# Minibinder design against a DUF1059 domain-containing protein

The target was a DUF1059 domain-containing protein from Pseudomonadota.

Target sequence: MARQFIDCREFPSDSKCTIAISADSQEELMEAAVQHAVAVHGAKDTPEFREEVRRSMHAGTPPLKVA

Starting binder sequence: SSIDRIIFRLLALSEKIAEKVRRELEGLLRNRFDVKKLKARGKTIEIIVYPGKKAYEVITMMILYVERNKEYGISMVIDLLTKEDN

Structure prediction before any mutation:
């Protein structure tokens, strides 16, 4: 059971996103990241988008950094 | 959802902003979620929530809070910890 994270700062966005999400379950990480993108960034929950999110996952835990 | 607890770690522009954020978040979270920790230390705020079935509600609320208060200059890391069998 390895922790993974998604860092919203890596995605191009008109609104500067300063959020990263880490989880010890890829399924929970995917759901949280997709909900964030749909609710905040106007993304559509499609298989193609979910594959993009999956490819953006990193092993480990993101550092807390100044925006 | 299999999420057991969520740790929110926020970094604000200043200690003064961090304390303001702590107080605002206490008001938003206190009576809606099971908050185990909500403390500011320097420019950082650490929050531990046991969300029960409301995990995505508190995640969304925290994300929107950060987005709606851009002047606070907040960076946030959300740690999702799932249940472990023992």
């Amino acid at each position: 059971m390895a922790r993974q994270f998604i860092d919203c700062r890596e995605f191009p966005s008109d609104s500067k996103c300063t959020i990263a999400i880490s989880a010890d379950s890829q399924e929970e990480l995917m759901e949280a990241a997709v909900q964030h993108a749909v609710a905040v960034h106007g993304a559509k929950d499609t298989p193609e988008f979910r594959e993009e999110v999956r490819r953006s996952m990193h092993a480990g835990t993101p550092p807390l950094k100044v925006a | 959802s299999s999420i057991d607890r969520i740790i929110f770690r926020l970094l604000a522009l200043s200690e003064k902003i961090a304390e303001k954020v702590r107080r605002e978040l206490e008001g938003l979270l206190r009576n809606r979620f099971d908050v185990k920790k909500l403390k500011a230390r320097g420019k950082t705020i650490e929050i531990i929530v046991y969300p029960g079935k409301k995990a995505y509600e508190v995640i969304t609320m925290m994300i929107l809070y950060v987005e709606r208060n851009k002047e606070y200059g907040i960076s946030m890391v959300i740690d999702l910890l799932t249940k472990e069998d023992n």

All structures and effects on binding described here were computed, and none was measured in a laboratory.

Step 1. The E67Y/L80V/E84L variant was predicted to bind the target worse than the starting design. Binder L80 sat on strand 4, which paired with a target strand, and its side chain lay against target I21 and A23. Valine kept the backbone pairing but no longer reached I21. That loss may have outweighed the new packing of binder Y67 against target V40, while binder L84 only grazed target D24.

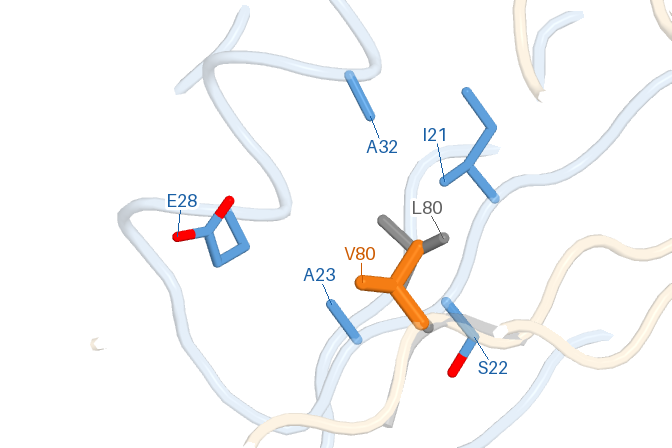
L80V near target I21 and A23, with the old side chain gray, the new one orange and target residues blue. These views use one predicted model apiece and draw its polar contacts as dashes; the text follows the consensus of the predictions, so the two can differ.

Step 2. When V77G/D79W/L81W was put into the binder's strand 4, predicted affinity held. Glycine gave up packing against target P62 and L64, and binder position 79 lost its salt bridge to target R3. Both tryptophans leaned on R3, with W79 also covering target S22 and T61, so gains and losses may have cancelled. The starting design remained the running best.

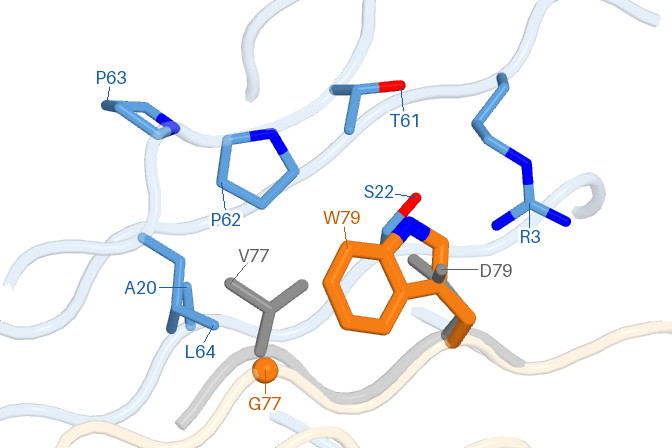
D79W and V77G with target R3, S22, T61, P62 and L64.

Step 3. Modelled binding under I3R/M76V was impaired. The new arginine formed a salt bridge with target E28, but binder Y56 lost its hydrogen bond to that residue, and the binder's hold on target D24 loosened. On strand 4, V76 kept the backbone pairing and still touched target I19. Neither substitution could be singled out as the cause.

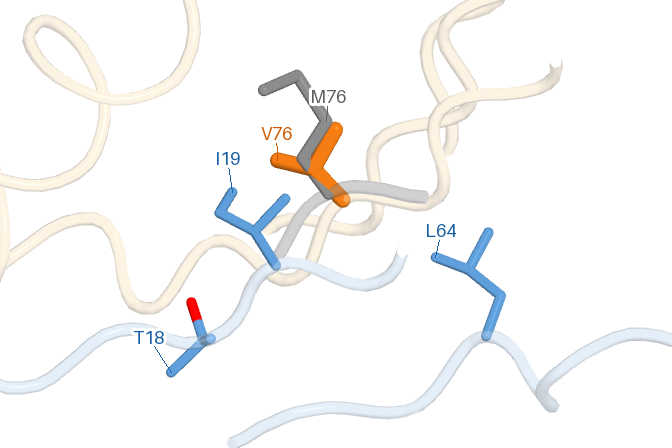
M76V with target T18, I19 and L64.

Step 4. The S2N/G27I/D79E variant was expected to bind about as well as the running best and was not kept. Binder N2 retained only the backbone hydrogen bond to target E28, and position 27 on helix 1 lay outside the interface. E79 lost the salt bridge to target R3, which suggested, as in step 2, that this charge pair was dispensable.

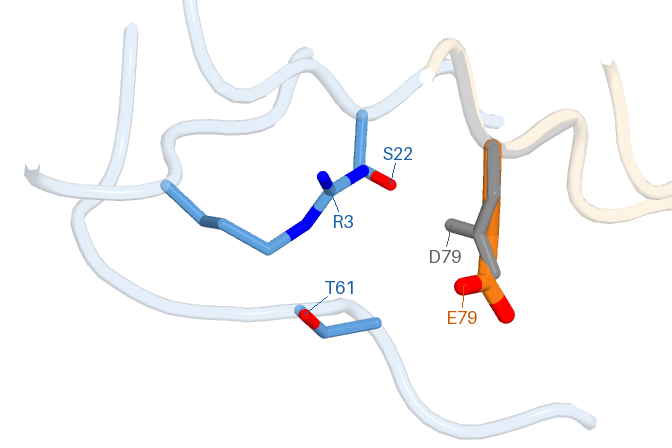
D79E beside target R3, S22 and T61.

Step 5. With I63S in the binder, predicted affinity rose sharply. Isoleucine on helix 2 had rested against target I19, H36 and V40, whereas serine hydrogen-bonded to H36, and binder L64 now settled against target V40. A small polar side chain probably suited the histidine and let the helix seat better. The gain came from this substitution alone, despite lost hydrogen bonds to target D24, and the variant became the running best.

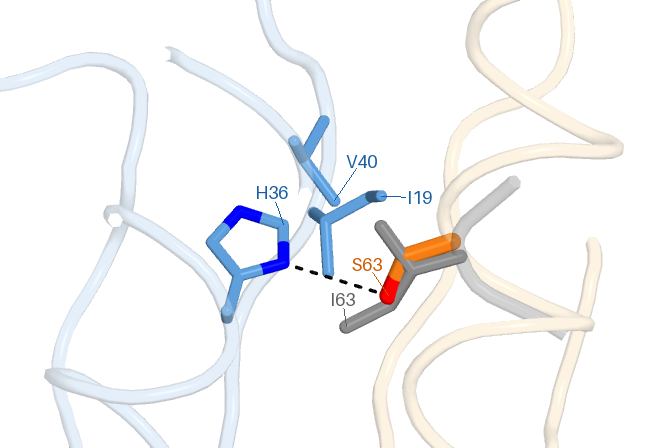
I63S among target I19, H36 and V40.

Step 6. Computed binding under L11F/M76Q was severely impaired. Binder Q76 kept its backbone bonds to target T18 and A20 but lost methionine's packing against I19, a hydrophobic side chain that an amide would cover poorly. On binder strand 1, F11 touched target L64 and K65 but no longer V66. Two hydrogen bonds to target loops also disappeared, so the cost may have been spread over several sites.

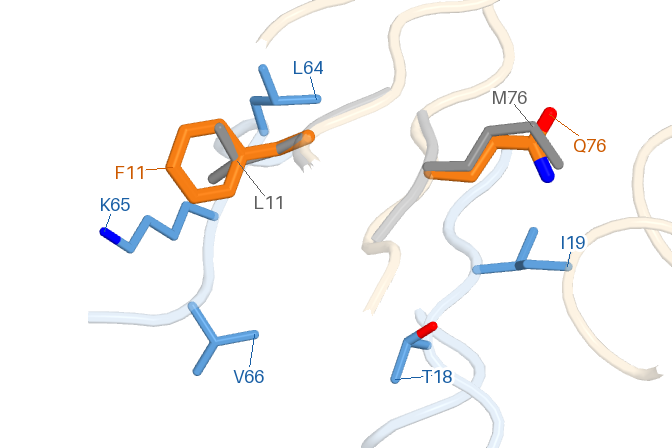
M76Q and L11F with target I19, L64, K65 and V66.

Step 7. The M61L variant was predicted to bind about equally well. Neither side chain at this position on binder helix 2 made a lasting contact with the target, which fitted the neutral result. The substitution was not carried forward.

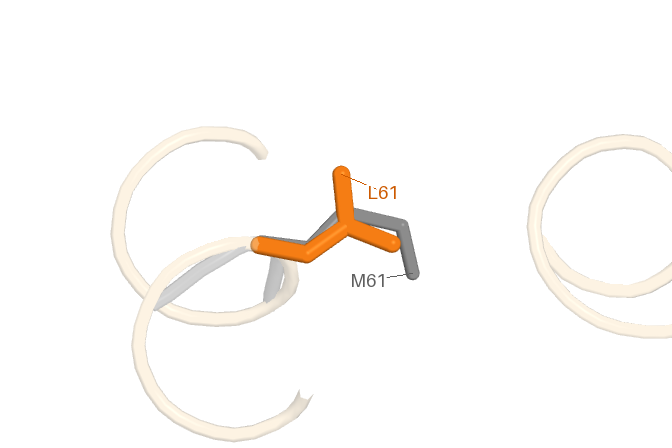
M61L, with no target residue near enough to be drawn.

Step 8. When R9Y/L10V/L80K was introduced, predicted affinity fell steeply. Binder K80 gained a salt bridge with target E28 but abandoned the packing against target I21 and A23. Binder positions 9 and 10 had only brushed target L64, so the loss of hydrophobic cover at position 80 seemed the likelier cause, although it was not tested separately.

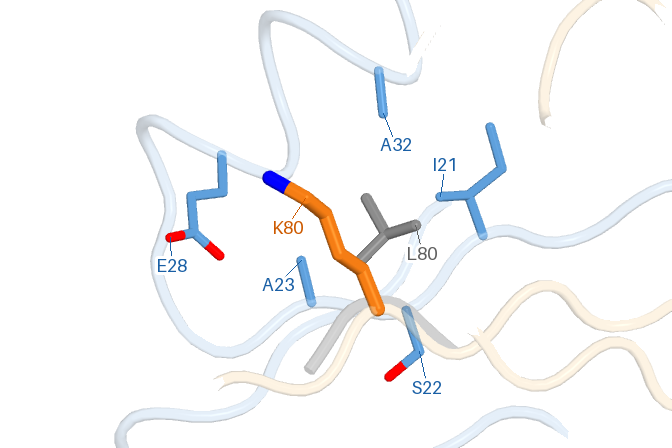
L80K with target I21, A23 and E28.

Step 9. Modelled binding under V66I/L80S was weakened. Binder position 66, on helix 2, lay against target I19 with either side chain. S80 kept its backbone bonds and its contact with target A23 but fell short of I21. Binder T82 regained its hydrogen bonds to target D24, apparently without making up the difference.

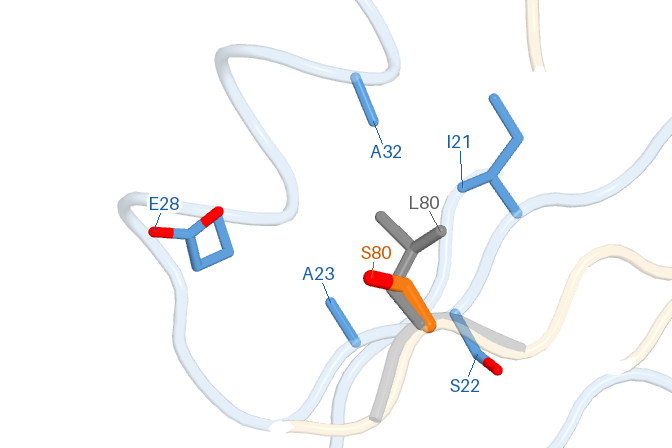
L80S beside target I21, S22 and A23.

Step 10. The S75V/L80F variant was predicted to bind far worse. Binder F80 covered target I21 and A23 and also reached A32, so missing contact there was no explanation, though the ring may have fitted poorly. On strand 4, V75 lacked the hydroxyl that had bonded to the backbone of target K65, and binder L11 slipped off target V66. A looser hold on the target's C-terminal tail may have contributed.

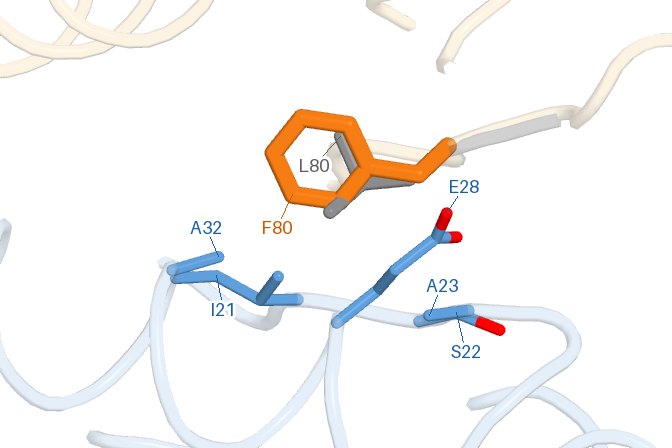
L80F among target I21, A23 and A32.

Step 11. With G73Y/I74V/M76L in the binder, computed affinity fell. In the loop before strand 4, Y73 found no steady partner and V74 lost a backbone hydrogen bond to target T18, while L76 retained methionine's contacts. Binder S75 switched its hydrogen bond from target K65 to target L64, and binder L11 left target V66. The loop substitutions were plausible causes, but the altered shape at position 76 could not be excluded.

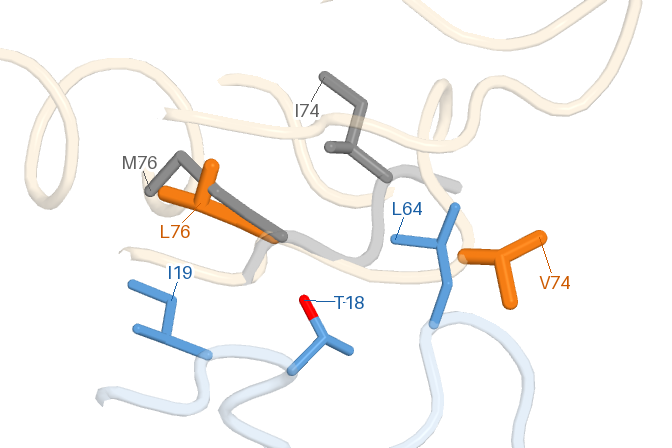
M76L and I74V near target T18, I19 and L64.

Step 12. Predicted binding under K70W/D79Q was impaired. Binder K70, in a loop, had donated a hydrogen bond to the backbone of target K16, and tryptophan offered no stable contact in its place. Q79 lost the salt bridge to target R3, and contacts with the target's tail thinned. Because earlier variants had tolerated losing that salt bridge, K70W was the stronger suspect.

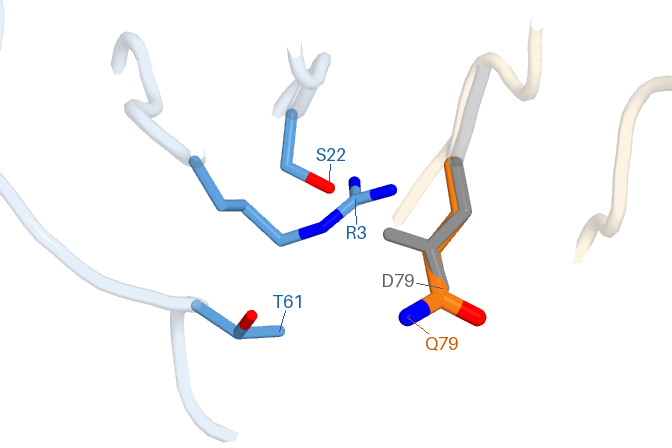
D79Q with target R3, S22 and T61.

Step 13. The L64I/S75Q/L80E variant was expected to bind worse. Binder E80 lost contact with target I21 and brought a negative charge close to target E28, while binder I64 drew back from target V40. These changes probably outweighed the hydrogen bond that binder Q75 added to target R9.

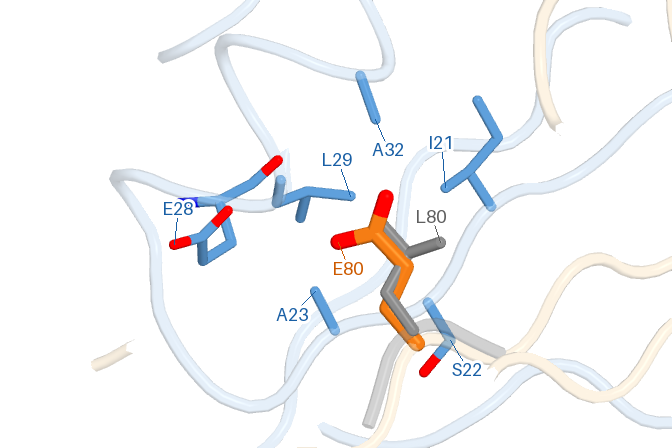
L80E with target I21, A23 and E28.

Step 14. When I3H/S63W/S75Y was put into the binder, predicted affinity dropped sharply. W63 replaced the hydrogen bond to target H36 with packing against I19, A39 and V40, and binder L64 and V66 lost their own packing. The large ring probably propped helix 2 away from the target, consistent with step 5. New contacts from binder H3 to target E28, and from binder Y75 to target R9 and nearby residues, did not rescue the variant.

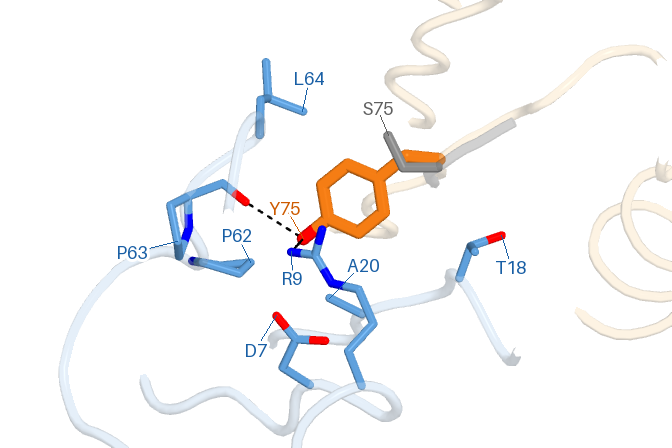
S75Y among target R9, T18, A20, P63 and L64.

Step 15. Modelled binding under L11F/Y56F/I74K was greatly impaired. On binder helix 2, F56 still lay against target E31, A32 and Q35 but had no hydroxyl for E28. K74 kept the backbone bond to target T18. Binder F11 lost target K65 and V66, and binder S75 and V77 also shed contacts with the tail. L11F had now featured in two large predicted losses, suggesting a poor fit, though both times with other substitutions.

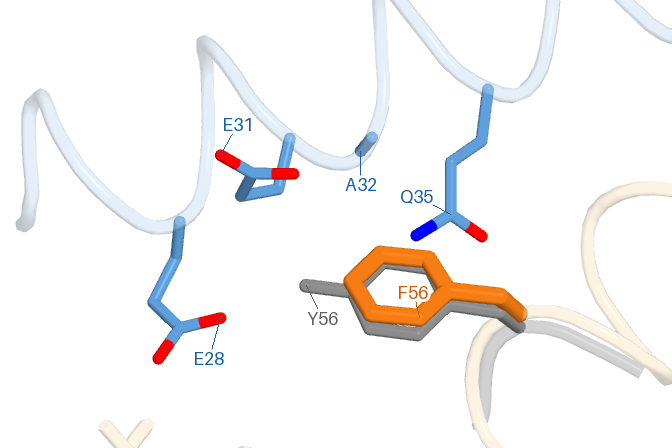
Y56F with target E28, E31, A32 and Q35.

Step 16. The E67M/T82D variant was predicted to bind better and became the running best. On binder helix 2, E67 had touched target V40, whereas methionine reached S15, C17 and I19, a partly hydrophobic surface likely to prefer an uncharged chain. In the loop after strand 4, D82 gained packing and a backbone hydrogen bond with target D24, despite sitting near the like charges of D24 and E28. Either substitution could have supplied the gain.

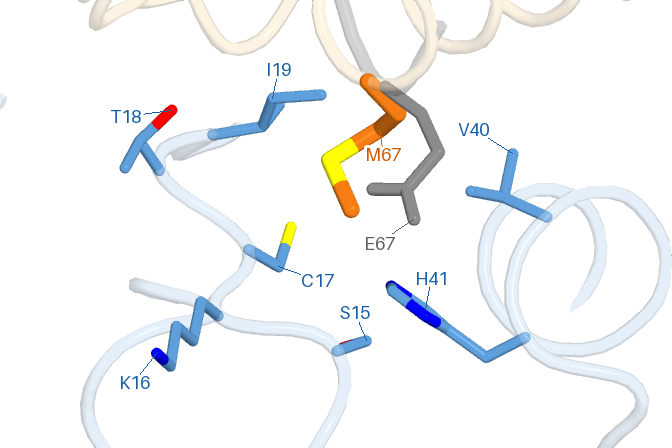
E67M among target S15, C17, I19 and V40.

Step 17. When T60V/S75N/D85N was added, predicted affinity rose, and all three substitutions were carried forward. Binder V60 packed against Q35 and A39 of the target helix, where threonine had only skimmed A39, and binder M67 shifted from target S15 toward V40. N75 exchanged the hydrogen bond to target K65 for one to R9, while N85 made no steady contact. Closer packing between the helices was a plausible reason, since bonds to target R9 had also appeared in poorer variants.

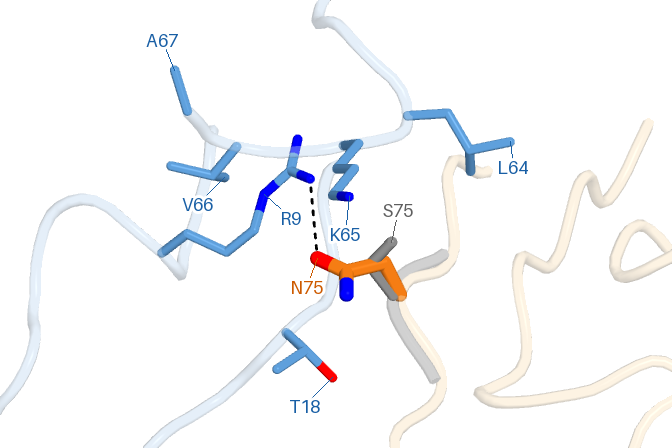
S75N with target R9, T18 and K65.

Step 18. Computed binding under I74A was severely impaired. The backbone hydrogen bond to target T18 survived, and the only contact lost was that between binder N75 and target R9, which hardly explained so large an effect. Isoleucine may have braced the binder's own loop and so positioned the start of strand 4.

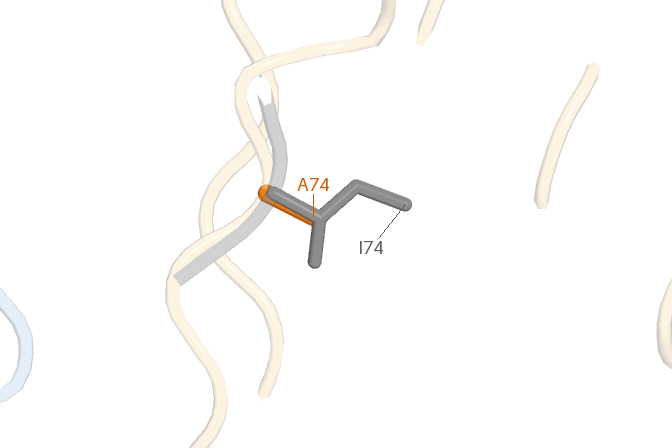
I74A, with no target residue close enough to be shown.

Step 19. The N75P/D79W/L80R variant was predicted to bind far worse, and the binder shifted on the target. Binder W79 took up pairing with target A20 and S22, a role previously held by binder I78, which suggested that the strand had slipped in register. R80 lost leucine's packing and backbone bonds and ended up near the like charge of target R3. P75 lost the bond to target R9, and binder L11 left the tail. Proline in a strand and a charge at a hydrophobic site could each have prompted the shift.

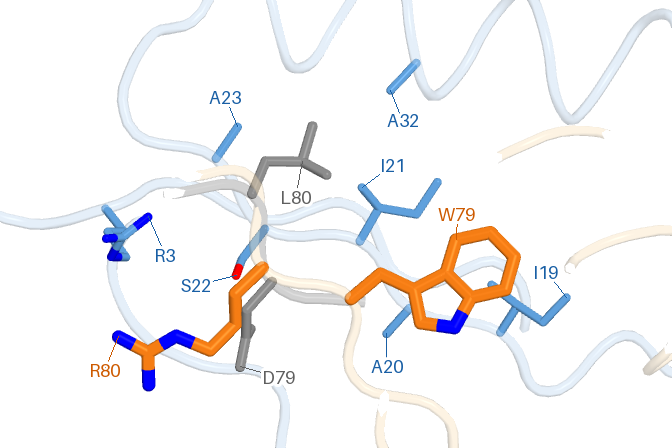
L80R and D79W with target R3, I19, A20, I21 and S22.

The best design overall came from step 17 and carried T60V/S63/E67M/S75N/T82D/D85N, with S63 introduced by I63S. It was predicted to bind far better than the starting design, and its interface was modelled with confidence.

Final binder sequence: SSIDRIIFRLLALSEKIAEKVRRELEGLLRNRFDVKKLKARGKTIEIIVYPGKKAYEVIVMMSLYVMRNKEYGINMVIDLLDKENN

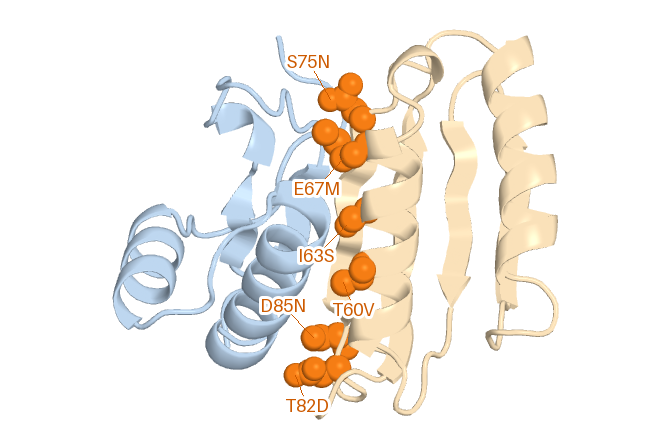
The final complex, with the target pale blue, the binder pale orange and side chains that differ from the start as orange spheres.

The predictions favored a binder whose strand 4 paired with target T18, A20 and S22, with binder M76, I78 and L80 laying hydrophobic side chains over target I19, I21 and A23. Every variant that replaced M76 or L80 fared worse, although each carried other substitutions too. Alongside, binder L11 and V77 held the target's tail, and a compact hydrogen-bonding residue suited position 75. Position 74 needed more than alanine, whereas the salt bridge from D79 appeared optional.

On binder helix 2, the clearest preference was for a small polar serine at position 63, facing target H36. Around it, the favored design placed Y56 and V60 against the target helix, and binder L64, V66 and M67 over the patch formed by target C17, I19 and V40. The predictions argued against bulk at position 63 and, less directly, against short, charged or aromatic residues at 80, phenylalanine at 11, tryptophan at 70 and proline in the pairing strand. New salt bridges to target E28 came only in poorer variants, so the balance favored keeping the strand pairing and its hydrophobic cover over adding charge pairs.